# Fitting a nanobody to an EthD family reductase

A protein surface that mixes oily side chains with charged and polar ones poses a double problem: a binder has to cover the first kind without stranding the second away from water. The site here, on an EthD family reductase from Spongiibacter, presented that mixture across helices, strands and loops. The structures and binding outcomes below are all predictions, with no laboratory measurement behind them.

Target sequence, possibly one domain of the protein: MIKVSISYFRSDDGCFDHDYYLSTHIPMVKEVLGDVCVRCEIDKGMFGAKSEQQAEVVAAVQLYVTSVDDFNEKFSVAQKAIIRDIKNYTNIMPSMQFSEVVSL

Starting nanobody (VHH): QVQLQESGGGLVQAGGSLRLSCAASGSVSSSAPVTWYRQAPGKQREWVATMLTGIYSAYASSVEGRFTLSRDNAKNTVYLQMNSLKPEDTAVYYCNLRQGRYNYWGQGTQVTVSS

Backbone model:
Amino acid sequence: MIKVSISYFRSDDGCFDHDYYLSTHIPMVKEVLGDVCVRCEIDKGMFGAKSEQQAEVVAAVQLYVTSVDDFNEKFSVAQKAIIRDIKNYTNIMPSMQFSEVVSL
Amino acid sequence: QVQLQESGGGLVQAGGSLRLSCAASGSVSSSAPVTWYRQAPGKQREWVATMLTGIYSAYASSVEGRFTLSRDNAKNTVYLQMNSLKPEDTAVYYCNLRQGRYNYWGQGTQVTVSS
Repeated sequence: MIKVSISYFRSDDGCFDHDYYLSTHIPMVKEVLGDVCVRCEIDKGMFGAKSEQQAEVVAAVQLYVTSVDDFNEKFSVAQKAIIRDIKNYTNIMPSMQFSEVVSL
Repeated sequence: QVQLQESGGGLVQAGGSLRLSCAASGSVSSSAPVTWYRQAPGKQREWVATMLTGIYSAYASSVEGRFTLSRDNAKNTVYLQMNSLKPEDTAVYYCNLRQGRYNYWGQGTQVTVSS
């Protein structure tokens, strides 16, 4: 199983609208992916390893997808709309990577 | 430590072309998002275009079809090809790179489009 990890890192001038992300942006992404997205986990950063430390990742999503090619096919068709929507919830451009899920 | 150097700005007549460069020095991931912004006198800074993951690109509607992002990984450089330039494109253009929590900005390059 392939996982797409998308993370928004905290910065001094960073702002993130979690309500919009959860209610509007992620639903749009899931609609674009359709059956390619098997599972979706959305994270809101709490704190670092100690509770007095700020979280380094303020928000993240884990998308479990059928394949890298399937994800890229769907995302490339809608990339304009998805990337344009980022400014509606954050000034933080995300990091993205693919991972193979190798857990038990 | 990352430093960004924009270049390629200048004076051009309407309908002309320019290619802006954003060269990164230091340890930079080729998948780090790179964004171009611009700021015209008396206006707020506006988003122009983003290269996400070094692959996906999106553009502001005002520049779509005229501006194109590309990347040279060997040089750690992102290019903004600007064609069919209009007087409304006159601004200082800024390159931004995000790597983890770090947010790097260049000093900007002036683009002036004469009518």

Residues are numbered sequentially along each chain, not by an antibody scheme. Each mutant carried one change to the nanobody and was compared with the template, the best design up to that point.

## 1. P33Q

P33Q gave a large predicted loss. Pro33, in CDR1, had rested against Met93 in a target loop, and the glutamine mutant could not be placed reliably on the target. A flexible, polar side chain was probably a poor substitute for a compact nonpolar ring.

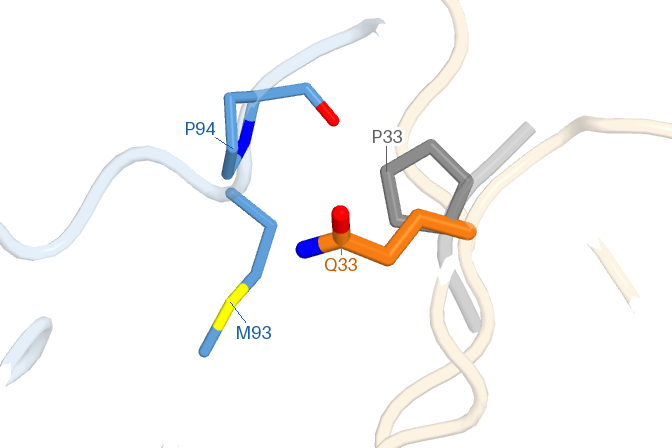
P33Q overlaid on the template's pose near target Met93 and Pro94, with the old side chain gray, the new one orange and target residues blue. These views use one predicted model apiece and draw its polar contacts as dashes; the text follows the consensus of the predictions, so the two can differ.

## 2. R98D

The modelled interaction became much weaker with R98D. In CDR3, Arg98 had hydrogen-bonded to the target's Ser11 and Asn91 backbone while lying along Ile92 and Met93. No dependable complex emerged for aspartate, which has neither arginine's reach nor its hydrogen-bond donors.

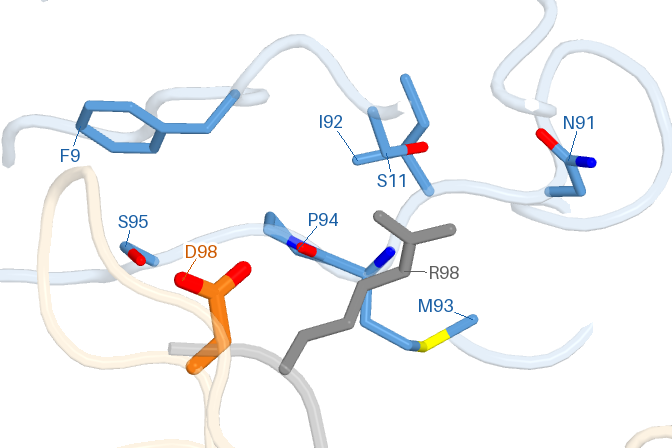
R98D with target Phe9, Ser11 and the stretch from Asn91 to Ser95.

## 3. P33R

P33R was computed to be strongly unfavorable, leaving the binding geometry uncertain. Like glutamine, arginine put a longer, polar side chain where proline had met the target's Met93, and it may also have cost CDR1 some rigidity.

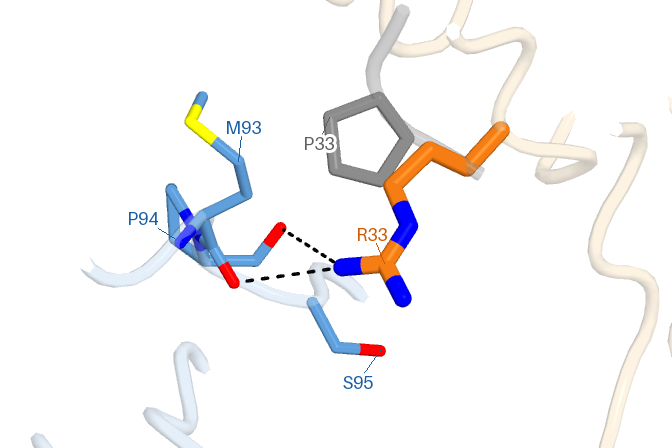
P33R beside target Met93, Pro94 and Ser95.

## 4. R101I

R101I brought a predicted gain. Arg101 in CDR3 had touched Phe9, on a target strand; isoleucine kept that contact and also met the target's Glu56. A branched hydrocarbon plausibly suited the aromatic ring better, and the arginine had made no salt bridge to lose. This mutant became the template.

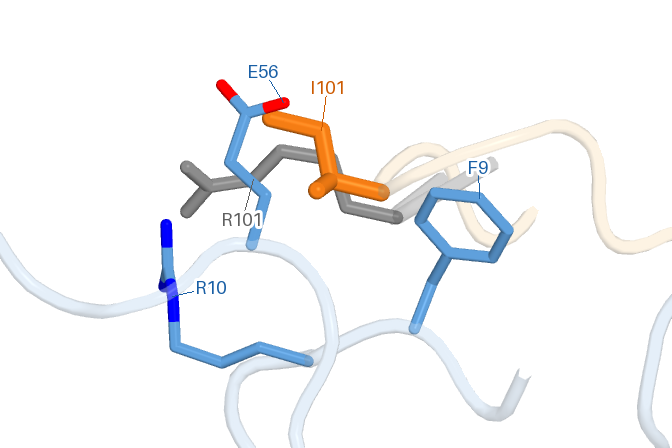
R101I with target Phe9, Arg10 and Glu56.

## 5. G100R

Predicted binding was essentially unchanged by G100R. Gly100 in CDR3 had only grazed the target's Phe9, whereas arginine lay against it and formed a salt bridge with Glu56. The cost of ordering and partly dehydrating a long side chain may have cancelled the benefit. The template kept its glycine.

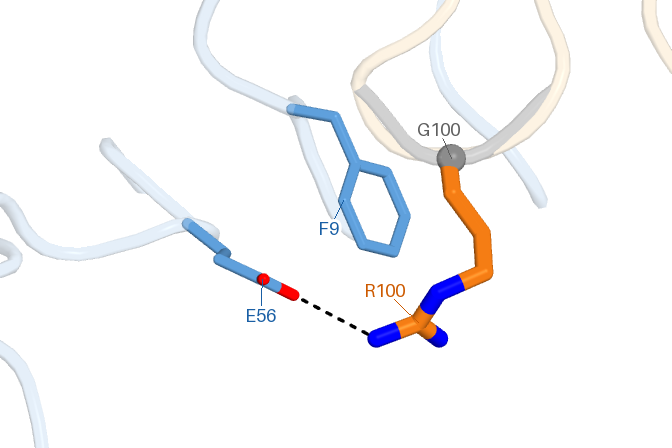
G100R near target Phe9 and Glu56.

## 6. A58G

With A58G, the modelled interaction grew much stronger. Ala58 in CDR2 had pressed on Ile83 in a target helix, while glycine merely brushed Ile83 and Lys80. Meanwhile the nanobody's framework Trp47, already against the target's Arg84, gained contacts with Ile83, Lys87 and Met93. Framework Glu64 stopped packing against Lys80.

Removing a methyl group apparently let the nanobody settle so that its large indole ring covered more of the target. The new template carried both R101I and A58G.

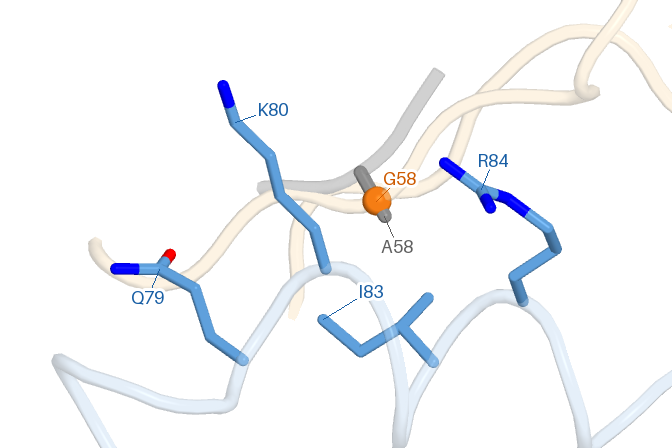
A58G with target Gln79, Lys80, Ile83 and Arg84.

## 7. T50D

A large predicted loss followed T50D. Thr50 in CDR2 had sat against the target's Met93, and the aspartate mutant found no convincing arrangement. Threonine's fit was probably specific, and a carboxylate is costly to bury beside methionine.

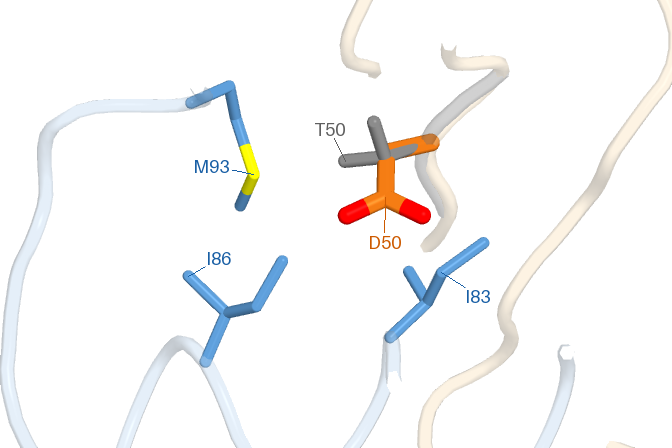
T50D superimposed on the template's pose near target Ile83, Ile86 and Met93.

## 8. G100R

On the template that now included A58G, G100R again made no appreciable predicted difference. Arginine once more turned a glancing touch on the target's Phe9 into a fuller contact and paired with Glu56. The added salt bridge had helped in neither background, and the change was not retained.

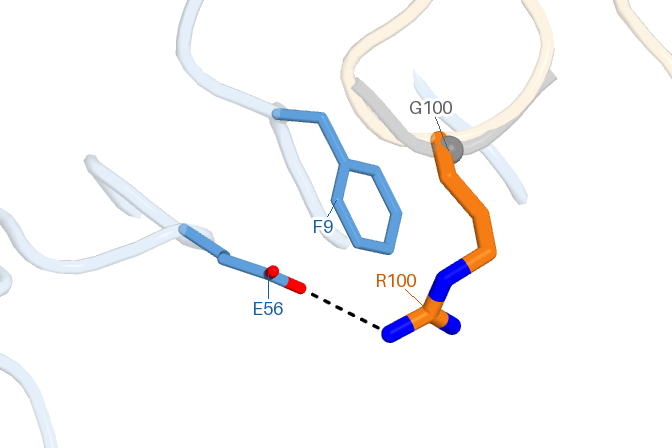
G100R in the Gly58 background, with target Phe9 and Glu56.

## 9. G100I

G100I was computed to be unfavorable. Isoleucine covered the target's Phe9 better than glycine had, but the nanobody's Arg98 lost its hydrogen bond to the target's Asn91 backbone. Since arginine had been tolerated here, size alone was an unlikely cause; branching close to the backbone may have disturbed CDR3.

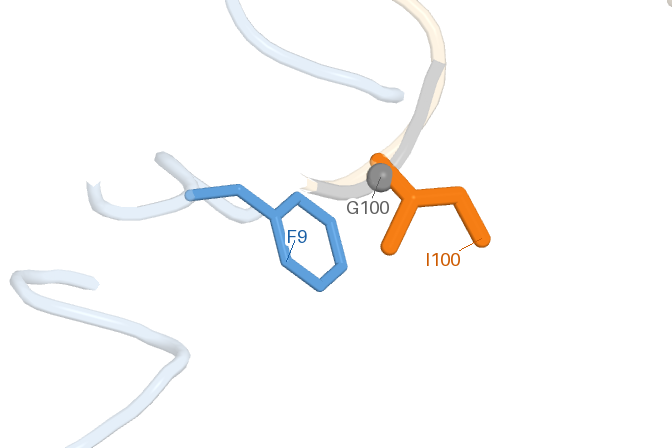
G100I next to target Phe9.

## 10. G58K

Modelled binding fell sharply with G58K, and no reliable complex was obtained. Glycine had fitted lightly against the target's Lys80 and Ile83. Lysine presumably crowded that space while bringing positive charge toward Lys80 and Arg84.

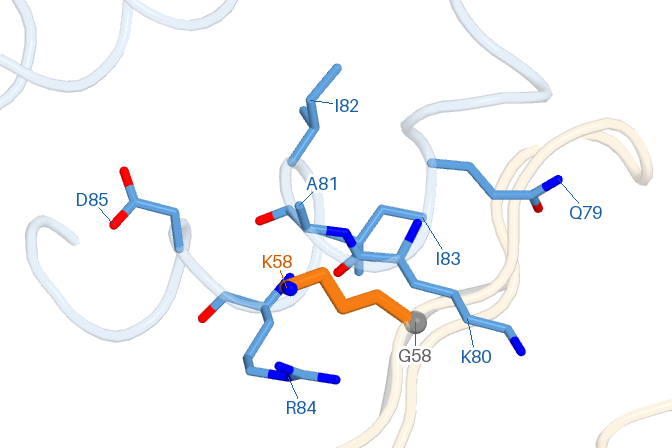
G58K overlaid on the template's pose along target residues Gln79 to Asp85.

## 11. G58V

G58V also produced a large predicted loss. Valine restored direct packing with the target's Ile83, but the nanobody's Trp47 lost Ile83, Lys87 and Met93, exactly the contacts gained with glycine. This suggested that even a nonpolar side chain at position 58 acted as a wedge between the partners.

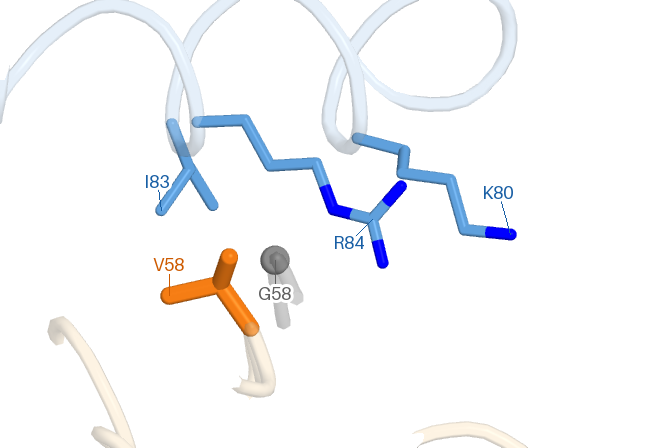
G58V with target Lys80, Ile83 and Arg84.

## 12. Y59R

Y59R proved highly unfavorable in the computation. Tyr59 in CDR2 had leaned on the target's Lys80 and made a backbone hydrogen bond to Arg84; the mutant's placement was uncertain. Arginine could in principle have kept the backbone bond, so losing the ring and adding charge beside basic residues were the likelier problems.

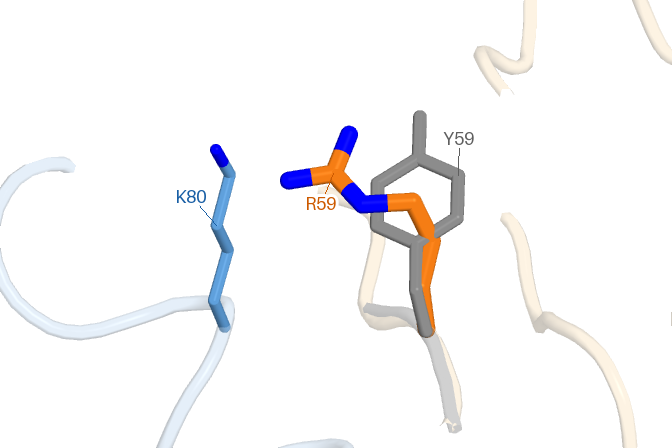
Y59R superimposed on the template's pose beside target Lys80.

## 13. Y56L

Y56L greatly weakened the modelled interaction. Tyr56 in CDR2 had hydrogen-bonded to the target's Asn72 and lain across helical Phe75, Ser76 and Gln79. Leucine kept only Phe75 of these and added Met96.

Elsewhere, the nanobody's Pro33 reached target Pro94 and its Glu64 regained Lys80, while Trp47 lost Lys87. The new contacts apparently could not replace a broad ring with a hydrogen-bonding tip.

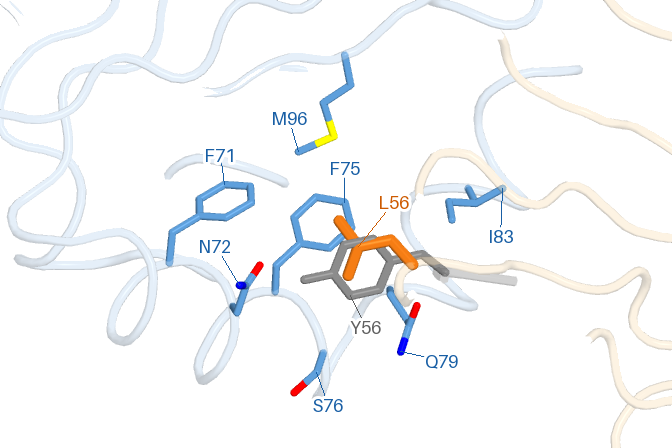
Y56L among target Phe71, Asn72, Phe75, Ser76, Gln79, Ile83 and Met96.

## 14. Y56M

Y56M gave a predicted loss, though a smaller one than leucine. Methionine touched the target's Phe71, Phe75 and Met96 but gave up tyrosine's contacts with Asn72, Ser76 and Gln79. Again the nanobody's Pro33 gained Pro94 and Trp47 lost Lys87. A longer, pliable chain perhaps recovered more nonpolar packing, although it could not supply the hydroxyl.

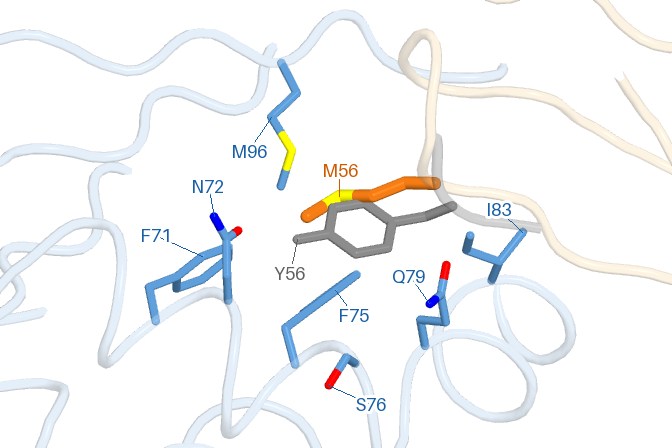
Y56M among target Phe71, Asn72, Phe75, Ser76, Gln79, Ile83 and Met96.

## 15. S57T

S57T was computed to be about neutral. Both residues hydrogen-bonded to the target's Gln79 through the CDR2 backbone, which probably explains why an extra methyl group mattered little. Serine stayed in the template.

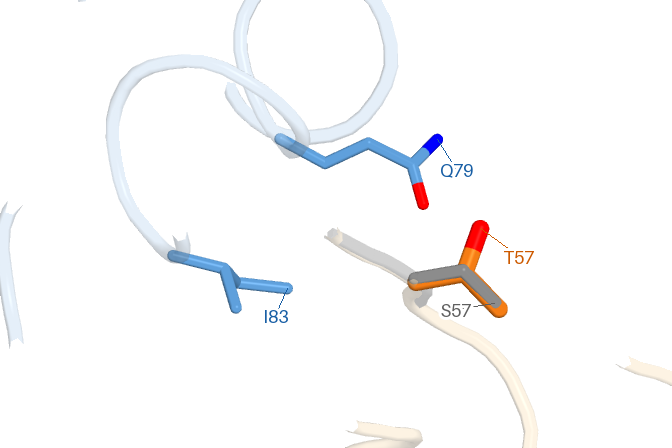
S57T with target Gln79 and Ile83.

## 16. P33F

P33F resulted in a large predicted loss, with no trustworthy complex to inspect. Phenylalanine was nonpolar, yet it replaced proline beside the target's Met93 no better than glutamine or arginine had. Proline's small size or its hold on the backbone therefore seemed more important than hydrophobicity alone.

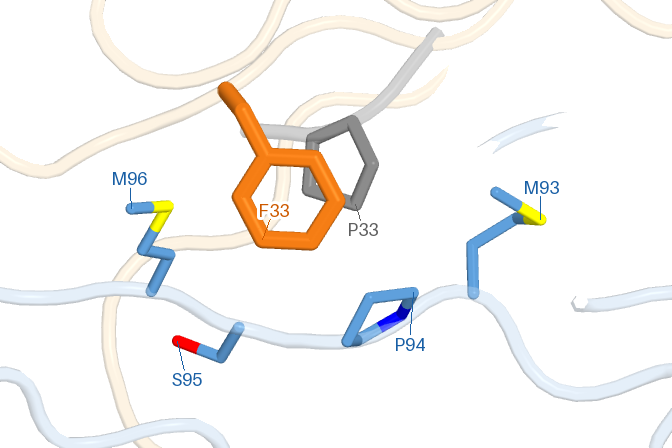
P33F near target Met93, Pro94, Ser95 and Met96.

## 17. Y56N

The modelled interaction was far weaker with Y56N. Asparagine retained only the target's Phe75 from tyrosine's partners and did not bond to Asn72. The nanobody also lost Pro33's contact with Met93, Trp47's with Lys87 and Arg98's hydrogen bond to Ser11. Polarity without tyrosine's length and ring seemed insufficient to hold the interface in place.

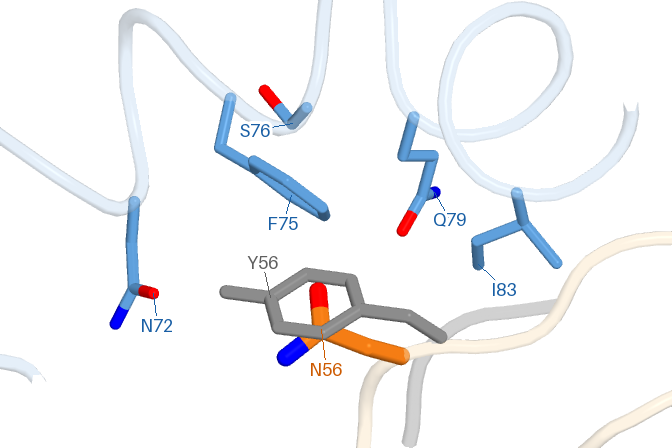
Y56N with target Asn72, Phe75, Ser76, Gln79 and Ile83.

## 18. L52A

L52A was computed to be very unfavorable. Leu52 in CDR2 had bridged the target's helical Ile83 and loop Pro94, and the alanine mutant had no well-defined binding position. Shortening the side chain probably left a gap between those nonpolar surfaces.

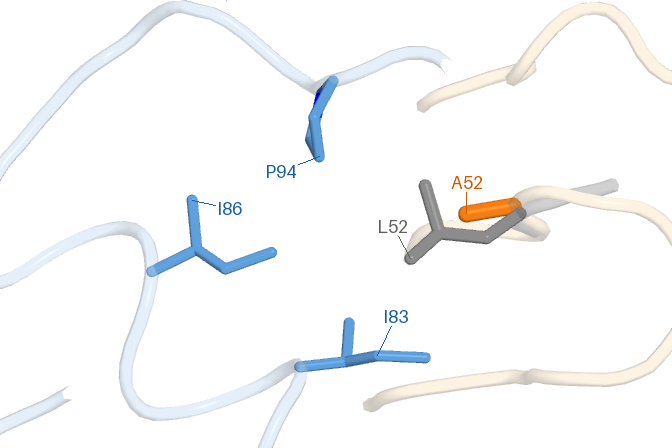
L52A overlaid on the template's pose near target Ile83, Ile86 and Pro94.

## 19. T50I

T50I led to a large predicted loss. Isoleucine still touched the target's Met93, but the nanobody's Trp47 lost Arg84 and Lys87, and Tyr59 lost its backbone hydrogen bond to Arg84. The extra bulk may have pushed these neighbors off the helix. Together with aspartate, this pointed to a need for a small, uncharged residue.

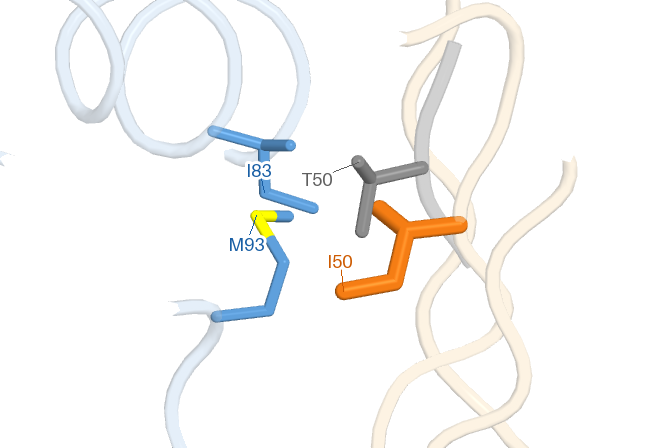
T50I with target Ile83 and Met93.

## What the predictions favor at this site

The best design carried R101I and A58G. Its predicted binding was far better than that of the starting nanobody, and its interface was modelled with confidence.

Final nanobody: QVQLQESGGGLVQAGGSLRLSCAASGSVSSSAPVTWYRQAPGKQREWVATMLTGIYSGYASSVEGRFTLSRDNAKNTVYLQMNSLKPEDTAVYYCNLRQGIYNYWGQGTQVTVSS

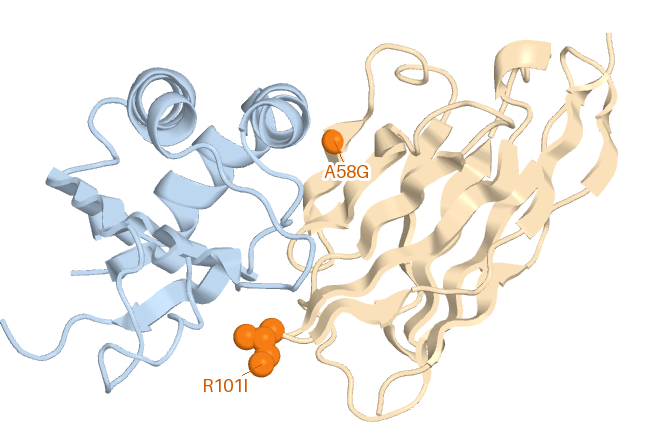
The final complex, with the target pale blue, the nanobody pale orange and the changed positions, 58 and 101, as orange spheres.

Along the target's helical surface, the predictions favored glycine at nanobody position 58, apparently leaving Trp47 free to cover Ile83, Arg84, Lys87 and Met93. They favored tyrosine at 56, combining a broad ring with a bond to Asn72, and at 59, beside Lys80. Position 57 bonded through its backbone and accepted serine or threonine. Thr53 against target Met96 and Glu64 paired with target Arg84 also contributed contacts, but were not varied.

Around the target's Met93 and Pro94, the preferred nanobody residues were compact Pro33, small and uncharged Thr50, and space-filling Leu52. In CDR3, Arg98 supplied long-reaching hydrogen-bond donors for target Ser11 and Asn91, and nonpolar Ile101 suited Phe9.

The predictions argued against added bulk at 33, 50 and 58, negative charge at 50 and 98, positive charge at 58 and 59, shrinking Leu52, removing the ring at 56, and isoleucine at 100. Overall they favored a close fit that preserved neighboring contacts over any single added contact.